# Editing a minibinder against an mRNA interferase

The target is an mRNA interferase from Bacillota, possibly a single domain of the protein, and the binder is a helical miniprotein of 94 residues. Every structure and outcome described here is computed, not measured.

Target sequence: MKEFIYRKGDVFLADLGIPHGSEQGGRRPVVIIQNDDGCVYSPTVTMVPMTTAIKKPFQKSHYILRYSDCIRYRSMVEAEQIQTIDKDRIIRRIGHLDPRDISGIEEAMRNHFGFDIPDCIEAP

Starting design: GIKDLIEKFEDKFDKEDLAESVDDHKDDFSDFFEVVYEEMDDFDEDKYREVDKLLVEIYRLFQKIFRKNFSEDEIEEMIEEILEILIEMKEALQ

Co-folded model of the target and the binder:
């Protein structure tokens, strides 16, 4: 069995299987959004899938990724597609996101879940 | 074409107070983004990368505007920056 080290912001290729309804499925890159300590002993990992279909790019739960060695096509994450998946769905590590993209995804998750933290109160 | 879409979009900025109607322009720019990326499917890599880089700059500026924690003067400065980038995009499309 493959064992990977999972860090927040890591990008892995995963097989999400046959999609149900509007869920994202199939083989696609996924971004690990779980804190590192939480996934060492768990059979699962929490992630958001990536997509190249740029739909509703300003929806507060959506975030467009920068190009990088692991992001070669215009790509977006949809925080509402967050899943906890079994680690045996993970195929291989692709890379790691720019810290600004990690922060952007976290903001998209806060917006999706309705965590109201006023921007003017939090320090940079 | 994409130039026509850019020109229609520029006209909205010149004739409307964006700071007053931010939510209405959000849908308009969202549609603009989606259509431009669909049209870019036919671009070669160099042209795709050049235009995409400019689109992402505009996208980031709009994200800041939609956060609604900037003054009207700051928003107008960001709009001027967007308009300058749109000019640069029209040049890249020639």
């Amino acid at each position: 069995m493959k064992e990977f080290i999972y860090r927040k912001g890591d990008v892995f290729l995963a097989d999400l299987g046959i999609p149900h309804g509007s869920e994202q499925g199939g083989r696609r890159p996924v971004v690990i959004i779980q804190n590192d300590d939480g996934c060492v002993y768990s059979p699962t990992v929490t992630m958001v899938p990536m997509t190249t279909a740029i739909k509703k790019p300003f929806q507060k739960s959506h975030y467009i990724l920068r190009y990088s060695d692991c992001i070669r096509y215009r790509s977006m994450v949809e925080a509402e597609q967050i899943q906890t998946i079994d680690k045996d769905r993970i195929i291989r590590r692709i890379g790691h996101l720019d810290p600004r993209d990690i922060s952007g995804i976290e903001e998209a998750m806060r917006n999706h879940f309705g965590f109201d933290i006023p921007d003017c109160i939090e320090a940079p | 074409g994409i130039k026509d879409l850019i020109e229609k979009f520029e006209d909205k900025f010149d004739k409307e107070d964006l700071a007053e109607s931010v939510d209405d322009h959000k849908d308009d720019f969202s549609d603009f983004f989606e259509v431009v990326y669909e049209e870019m499917d036919d671009f070669d890599e160099d042209k795709y990368r050049e235009v995409d880089k400019l689109l992402v700059e505009i996208y980031r500026l709009f994200q800041k505007i939609f956060r609604k924690n900037f003054s009207e003067d700051e928003i107008e400065e960001m709009i001027e920056e967007i308009l300058e980038i749109l000019i640069e995009m029209k040049e890249a499309l020639q």

The starting design lays its second and third helices against a target loop running from Ile54 to Lys60. The binder's Lys26, Phe29, Tyr59, Phe62, Gln63 and Phe66 gather around the target's Phe58, while its Phe33 rests on the neighbouring Pro57. The binder's Glu34 and Glu38 meet target Lys55. Farther along, its Tyr37, Arg49 and Asp52 reach a patch formed by the target's Ile54, Tyr67 and Arg74.

Each trial edits the best design so far, called the parent, and is judged against it. Edits always name binder residues.

## Trial 1: E34R

Glu34, on the binder's second helix, lies against target Lys55 and hydrogen-bonds to the backbone of Lys56. E34R reverses its charge and is predicted to weaken binding. The variant cannot be placed on the target with confidence, so there are no new contacts to read. A positive side chain is probably a poor fit beside these lysines, and arginine cannot accept a hydrogen bond as glutamate does.

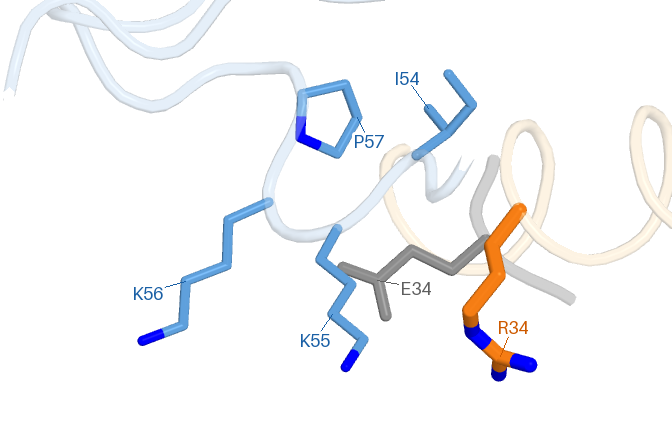
E34R beside target Ile54, Lys55, Lys56 and Pro57, with the old side chain in gray, the new one in orange and the target's residues in blue. Each close-up shows one of several predicted models, with close polar atoms joined by dashes; the text counts only contacts that most of the models share.

## Trial 2: S30Y

Binder Ser30, a turn earlier on the same helix, only grazes the target's Lys56, Pro57 and Phe58. With S30Y, predicted affinity is much lower, and no reliable binding mode emerges. Light contact need not mean spare room: a tyrosine ring may be too large to fit between the helix and the loop.

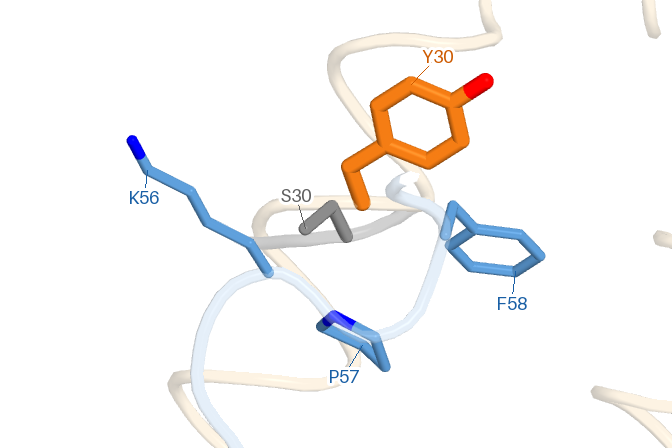
S30Y with target Lys56, Pro57 and Phe58.

## Trial 3: Y59G

On the binder's third helix, Tyr59 hydrogen-bonds to the backbone of target Pro57 and nestles against Pro57, Phe58 and Ile64. Y59G removes the side chain, giving a poorer predicted binder whose position on the target is uncertain. Losing both the ring and its hydroxyl is the likely cause, and glycine may also loosen the helix.

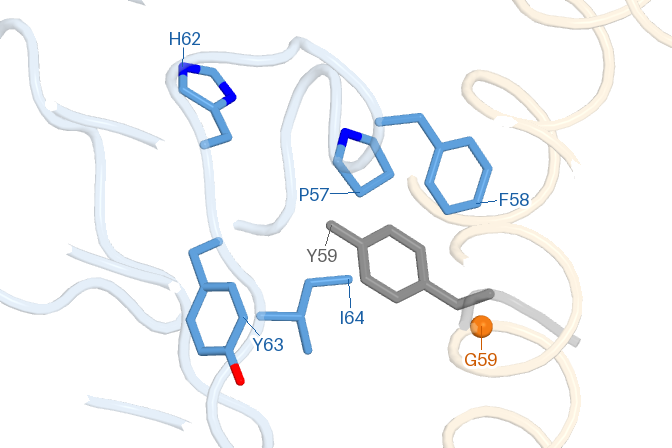
Y59G with target Pro57, Phe58, His62, Tyr63 and Ile64.

## Trial 4: E34D

E34D keeps the negative charge of the binder's Glu34 but shortens the side chain that touches target Lys55 and the Lys56 backbone. The variant is less likely to bind, by the model, and has no dependable docked structure. Together with E34R, this suggests that the position needs glutamate's reach as well as its acidic group.

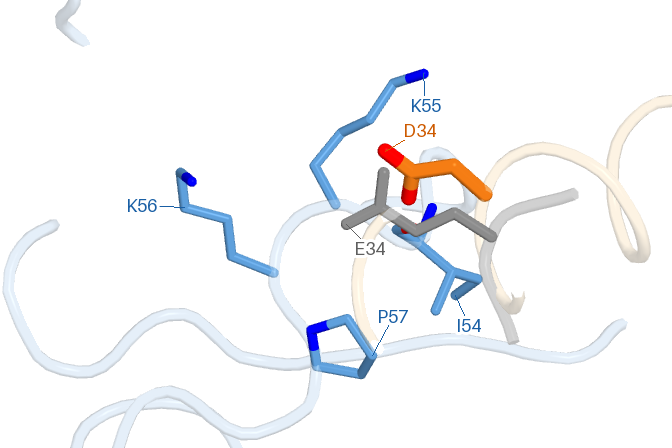
E34D with target Ile54, Lys55, Lys56 and Pro57.

## Trial 5: Y59Q

Y59Q puts a flexible amide in place of the binder tyrosine that touches target Pro57, Phe58 and Ile64. It is predicted to impair binding, again leaving the complex poorly defined. Glutamine can form hydrogen bonds and suits a helix, so the loss common to this edit and Y59G is probably the broad ring, with its rigidly positioned hydroxyl.

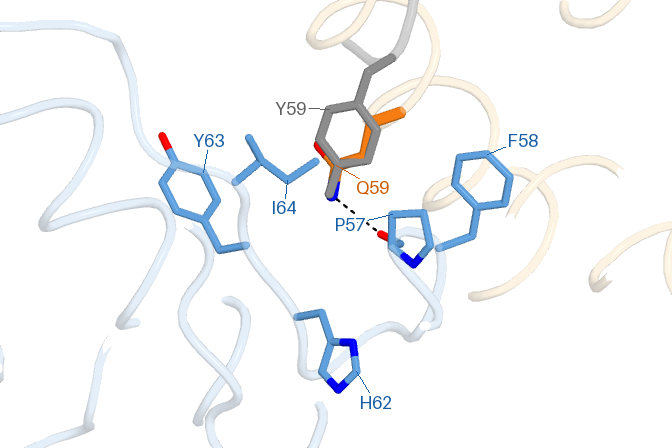
Y59Q with target Pro57, Phe58, His62, Tyr63 and Ile64.

## Trial 6: S30P

S30P places proline where binder Ser30 brushes the target loop from Lys56 to Phe58. Predicted affinity is about the same, and the parent stays. Pro30 lies against target Phe58, while binder Lys26 loses its contact with that ring. Proline often disturbs a helix, but here its compact shape seems to fit, with one contact traded for another.

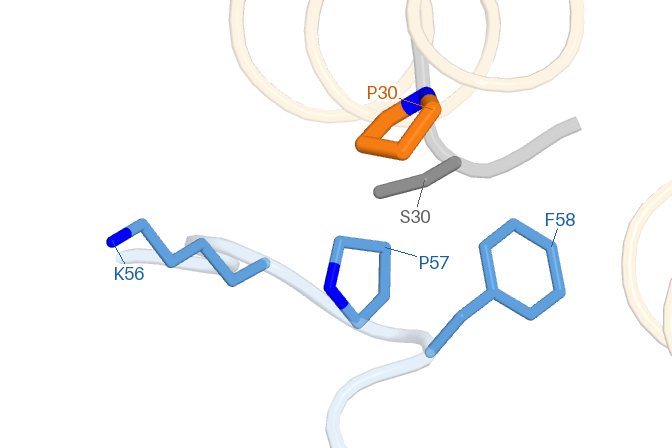
S30P with target Lys56, Pro57 and Phe58.

## Trial 7: F29Q

Phe29, on the binder's second helix, is among the aromatic residues touching target Phe58. F29Q makes the position polar and is predicted to weaken binding greatly. No trustworthy arrangement of the two chains is found. Glutamine probably makes a poor wall for the hydrophobic pocket around Phe58, and it may also support the binder's own core less well.

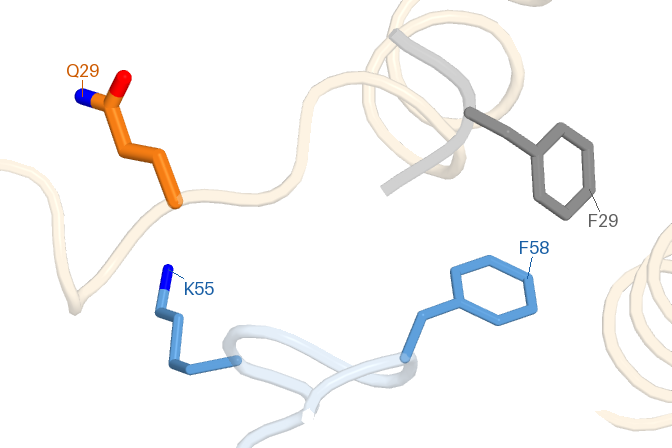
F29Q, with the variant laid onto the parent's pose, beside target Lys55 and Phe58.

## Trial 8: D52H

Asp52, on the binder's third helix, lies against target Tyr67, hydrogen-bonds to it and forms a salt bridge with Arg74. D52H is predicted to strengthen binding, and the variant becomes the parent.

His52 still rests on Tyr67 but now hydrogen-bonds to the backbone of target Leu65. Binder Asp41 takes up a salt bridge with Arg74 and a hydrogen bond to target Tyr73, and binder Ser30 settles against Pro57. Histidine may suit this spot because it offers a flat face to the tyrosine and a polar edge to the backbone. Giving up a salt bridge can be affordable when another residue supplies one.

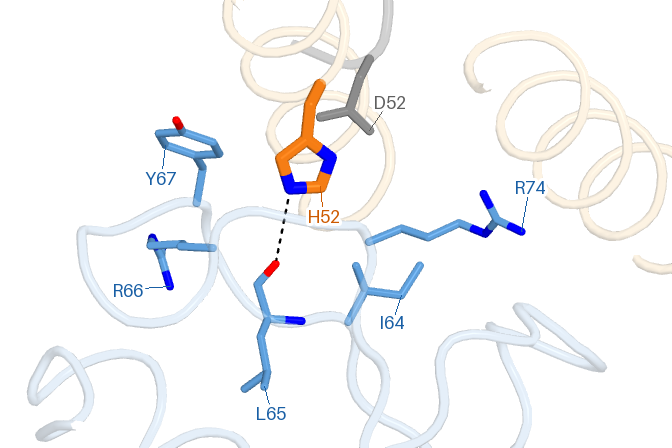
D52H with target Ile64, Leu65, Arg66, Tyr67 and Arg74.

## Trial 9: S30L

In the new parent, binder Ser30 sits against target Pro57. Adding S30L makes a far poorer predicted binder. Leu30 touches both Pro57 and Phe58, and binder Phe29 gains contact with Phe58. However, binder Phe33 leaves that ring for target Ile64, and Glu34 loses its hold on Lys55 and the Lys56 backbone. The larger side chain appears to win local contacts by pushing its neighbours out of position.

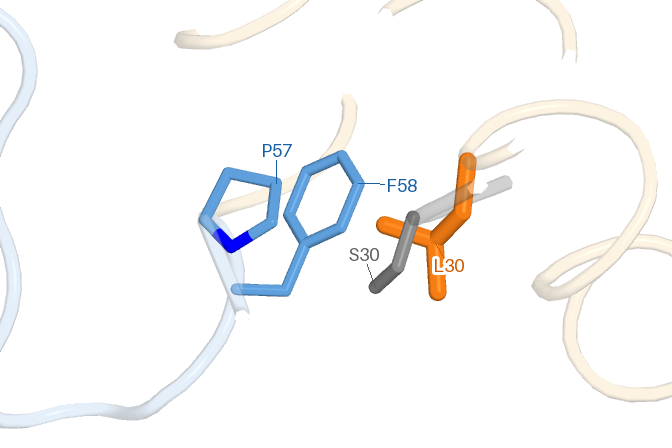
S30L with target Pro57 and Phe58.

## Trial 10: R60D

Arg60, on the binder's third helix, lies against target Tyr63, hydrogen-bonds to it and to the Ile64 backbone, and forms a salt bridge with Asp101. It also sits close to the like charge of target Arg66. R60D leaves predicted binding essentially unchanged and is not kept.

Asp60 forms a salt bridge with Arg66, and binder Val56 gains contact with that arginine. The old contacts of Arg60 are gone, as is that of binder Ser30 with Pro57. Turning a repulsion into an attraction seems only to offset these losses.

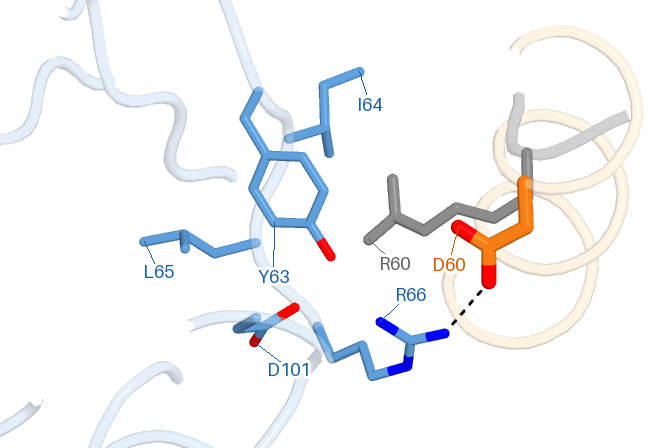
R60D with target Tyr63, Ile64, Leu65, Arg66 and Asp101.

## Trial 11: E45D

Glu45, early in the binder's third helix, hydrogen-bonds to target Tyr67 and forms a salt bridge with Arg72. After E45D, the design is about as likely to bind, by the model, so the parent stands. The shorter Asp45 makes no lasting contact with the target, while binder Glu34 gains a salt bridge with Lys55. Either that gain compensates or the contacts of Glu45 are worth little.

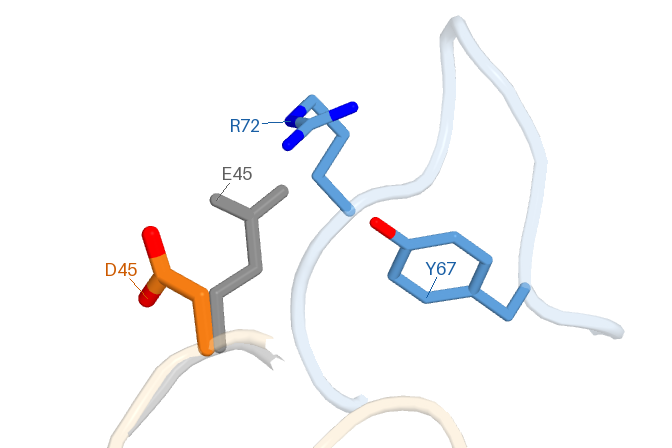
E45D with target Tyr67 and Arg72.

## Trial 12: S30R

S30R replaces the binder serine beside target Pro57 with a long, positive side chain. Predicted affinity is much lower. Arg30 lies along Lys56 and Pro57, and these contacts alone do not explain the drop. Charge repulsion may contribute, but bulk is the feature arginine shares with tyrosine and leucine, so crowding best fits the results at this position.

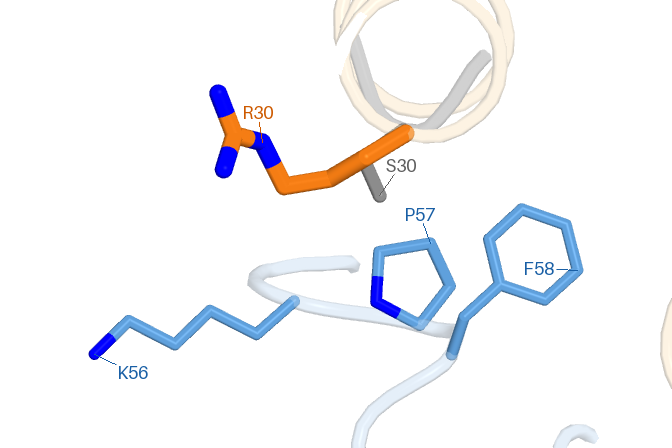
S30R with target Lys56, Pro57 and Phe58.

## Trial 13: E45Q

E45Q removes the charge, but keeps the length, of the binder glutamate that meets target Tyr67 and Arg72. It is predicted to make little difference and is not carried forward. Gln45 retains the hydrogen bond to Tyr67 without the salt bridge. Since neither this edit nor E45D shifts the outcome, the pairing with Arg72 looks dispensable.

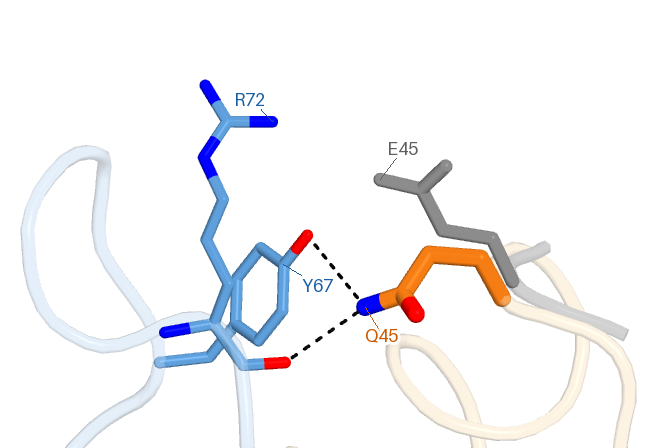
E45Q with target Tyr67 and Arg72.

## Trial 14: R67Q

Arg67, at the end of the binder's third helix, makes only glancing contact with Glu107 and Asn111 in a helical part of the target. R67Q gives a comparable predicted binder, and the parent is retained. Gln67 has no consistent partner, and binder Tyr48 loses contact with target Tyr73. In this parent, the arginine apparently adds little.

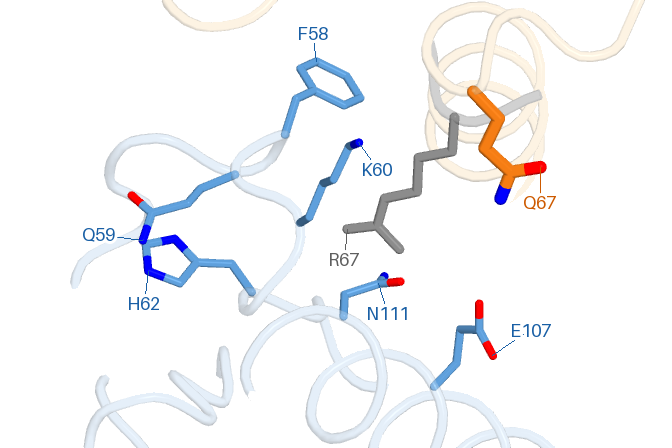
R67Q with target Phe58, Gln59, Lys60, His62, Glu107 and Asn111.

## Trial 15: F70Y

Phe70 sits in a binder loop and has no persistent contact with the target. F70Y adds a hydroxyl, with no appreciable change in predicted affinity, and is set aside. Tyr70 also stays clear of the target, so the new group probably has nothing there to engage.

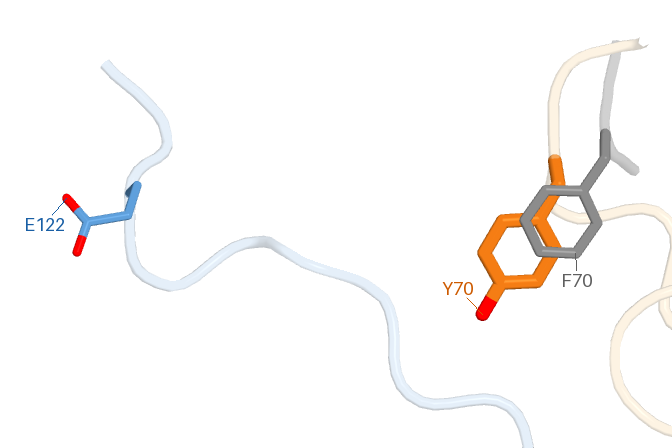
F70Y with target Glu122.

## Trial 16: Q63L

Gln63, on the binder's third helix, rests against target Phe58. Q63L is predicted to improve binding and is kept alongside D52H.

Leu63 lies against target Tyr63 instead, and binder Tyr59 gains contact with the same ring. Binder Val56 now touches target Arg66, while Ser30 shifts from Pro57 to Phe58. A nonpolar side chain probably suits this aromatic surface better than an amide, extending the hydrophobic interface from the target's loop onto its adjoining strand.

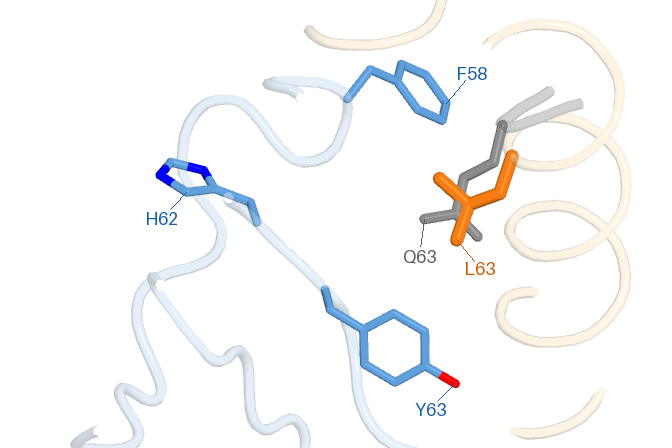
Q63L with target Phe58, His62 and Tyr63.

## The final design

The best design carries D52H and Q63L. It is a far better predicted binder than the starting design, and its interface is modelled with confidence.

Final sequence: GIKDLIEKFEDKFDKEDLAESVDDHKDDFSDFFEVVYEEMDDFDEDKYREVHKLLVEIYRLFLKIFRKNFSEDEIEEMIEEILEILIEMKEALQ

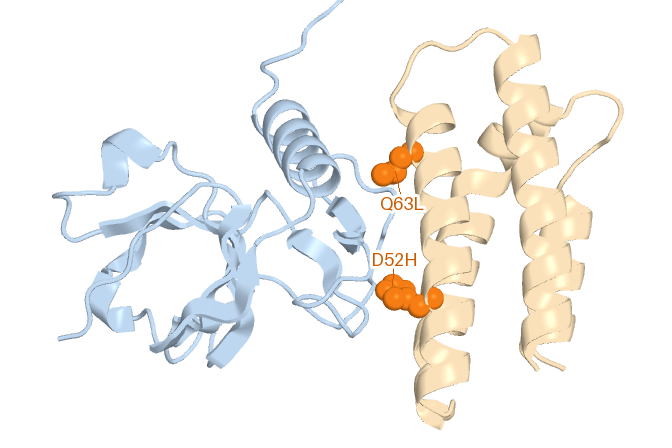
The whole final complex, with the target in pale blue, the binder in pale orange and the side chains that differ from the start as orange spheres.

## What this target wants from a binder

The predictions favor a largely aromatic pocket around the target's Phe58, lined by the binder's Phe29, Phe33, Tyr59, Phe62 and Phe66. Of these, only positions 29 and 59 are tested, and both prefer their original rings. Tyr59 bridges the target's loop and strand, hydrogen-bonding to the backbones of Pro57 and Ile64 in the final design. Beside it, binder position 63 favors a nonpolar leucine against target Tyr63.

Along the loop, the predictions favor a compact residue at binder position 30 and glutamate at 34, reaching target Lys55 and the Lys56 backbone. At the neighbouring patch, they favor histidine at binder position 52 against target Tyr67, with the binder's Tyr37, Asp41 and Tyr48 engaging the Tyr73 and Arg74 region. Binder positions 45, 60, 67 and 70 tolerate the edits tried but gain nothing from them.

The changes to avoid, by these predictions, are adding bulk at binder position 30, shortening Glu34 or reversing its charge, and removing the rings of Phe29 or Tyr59.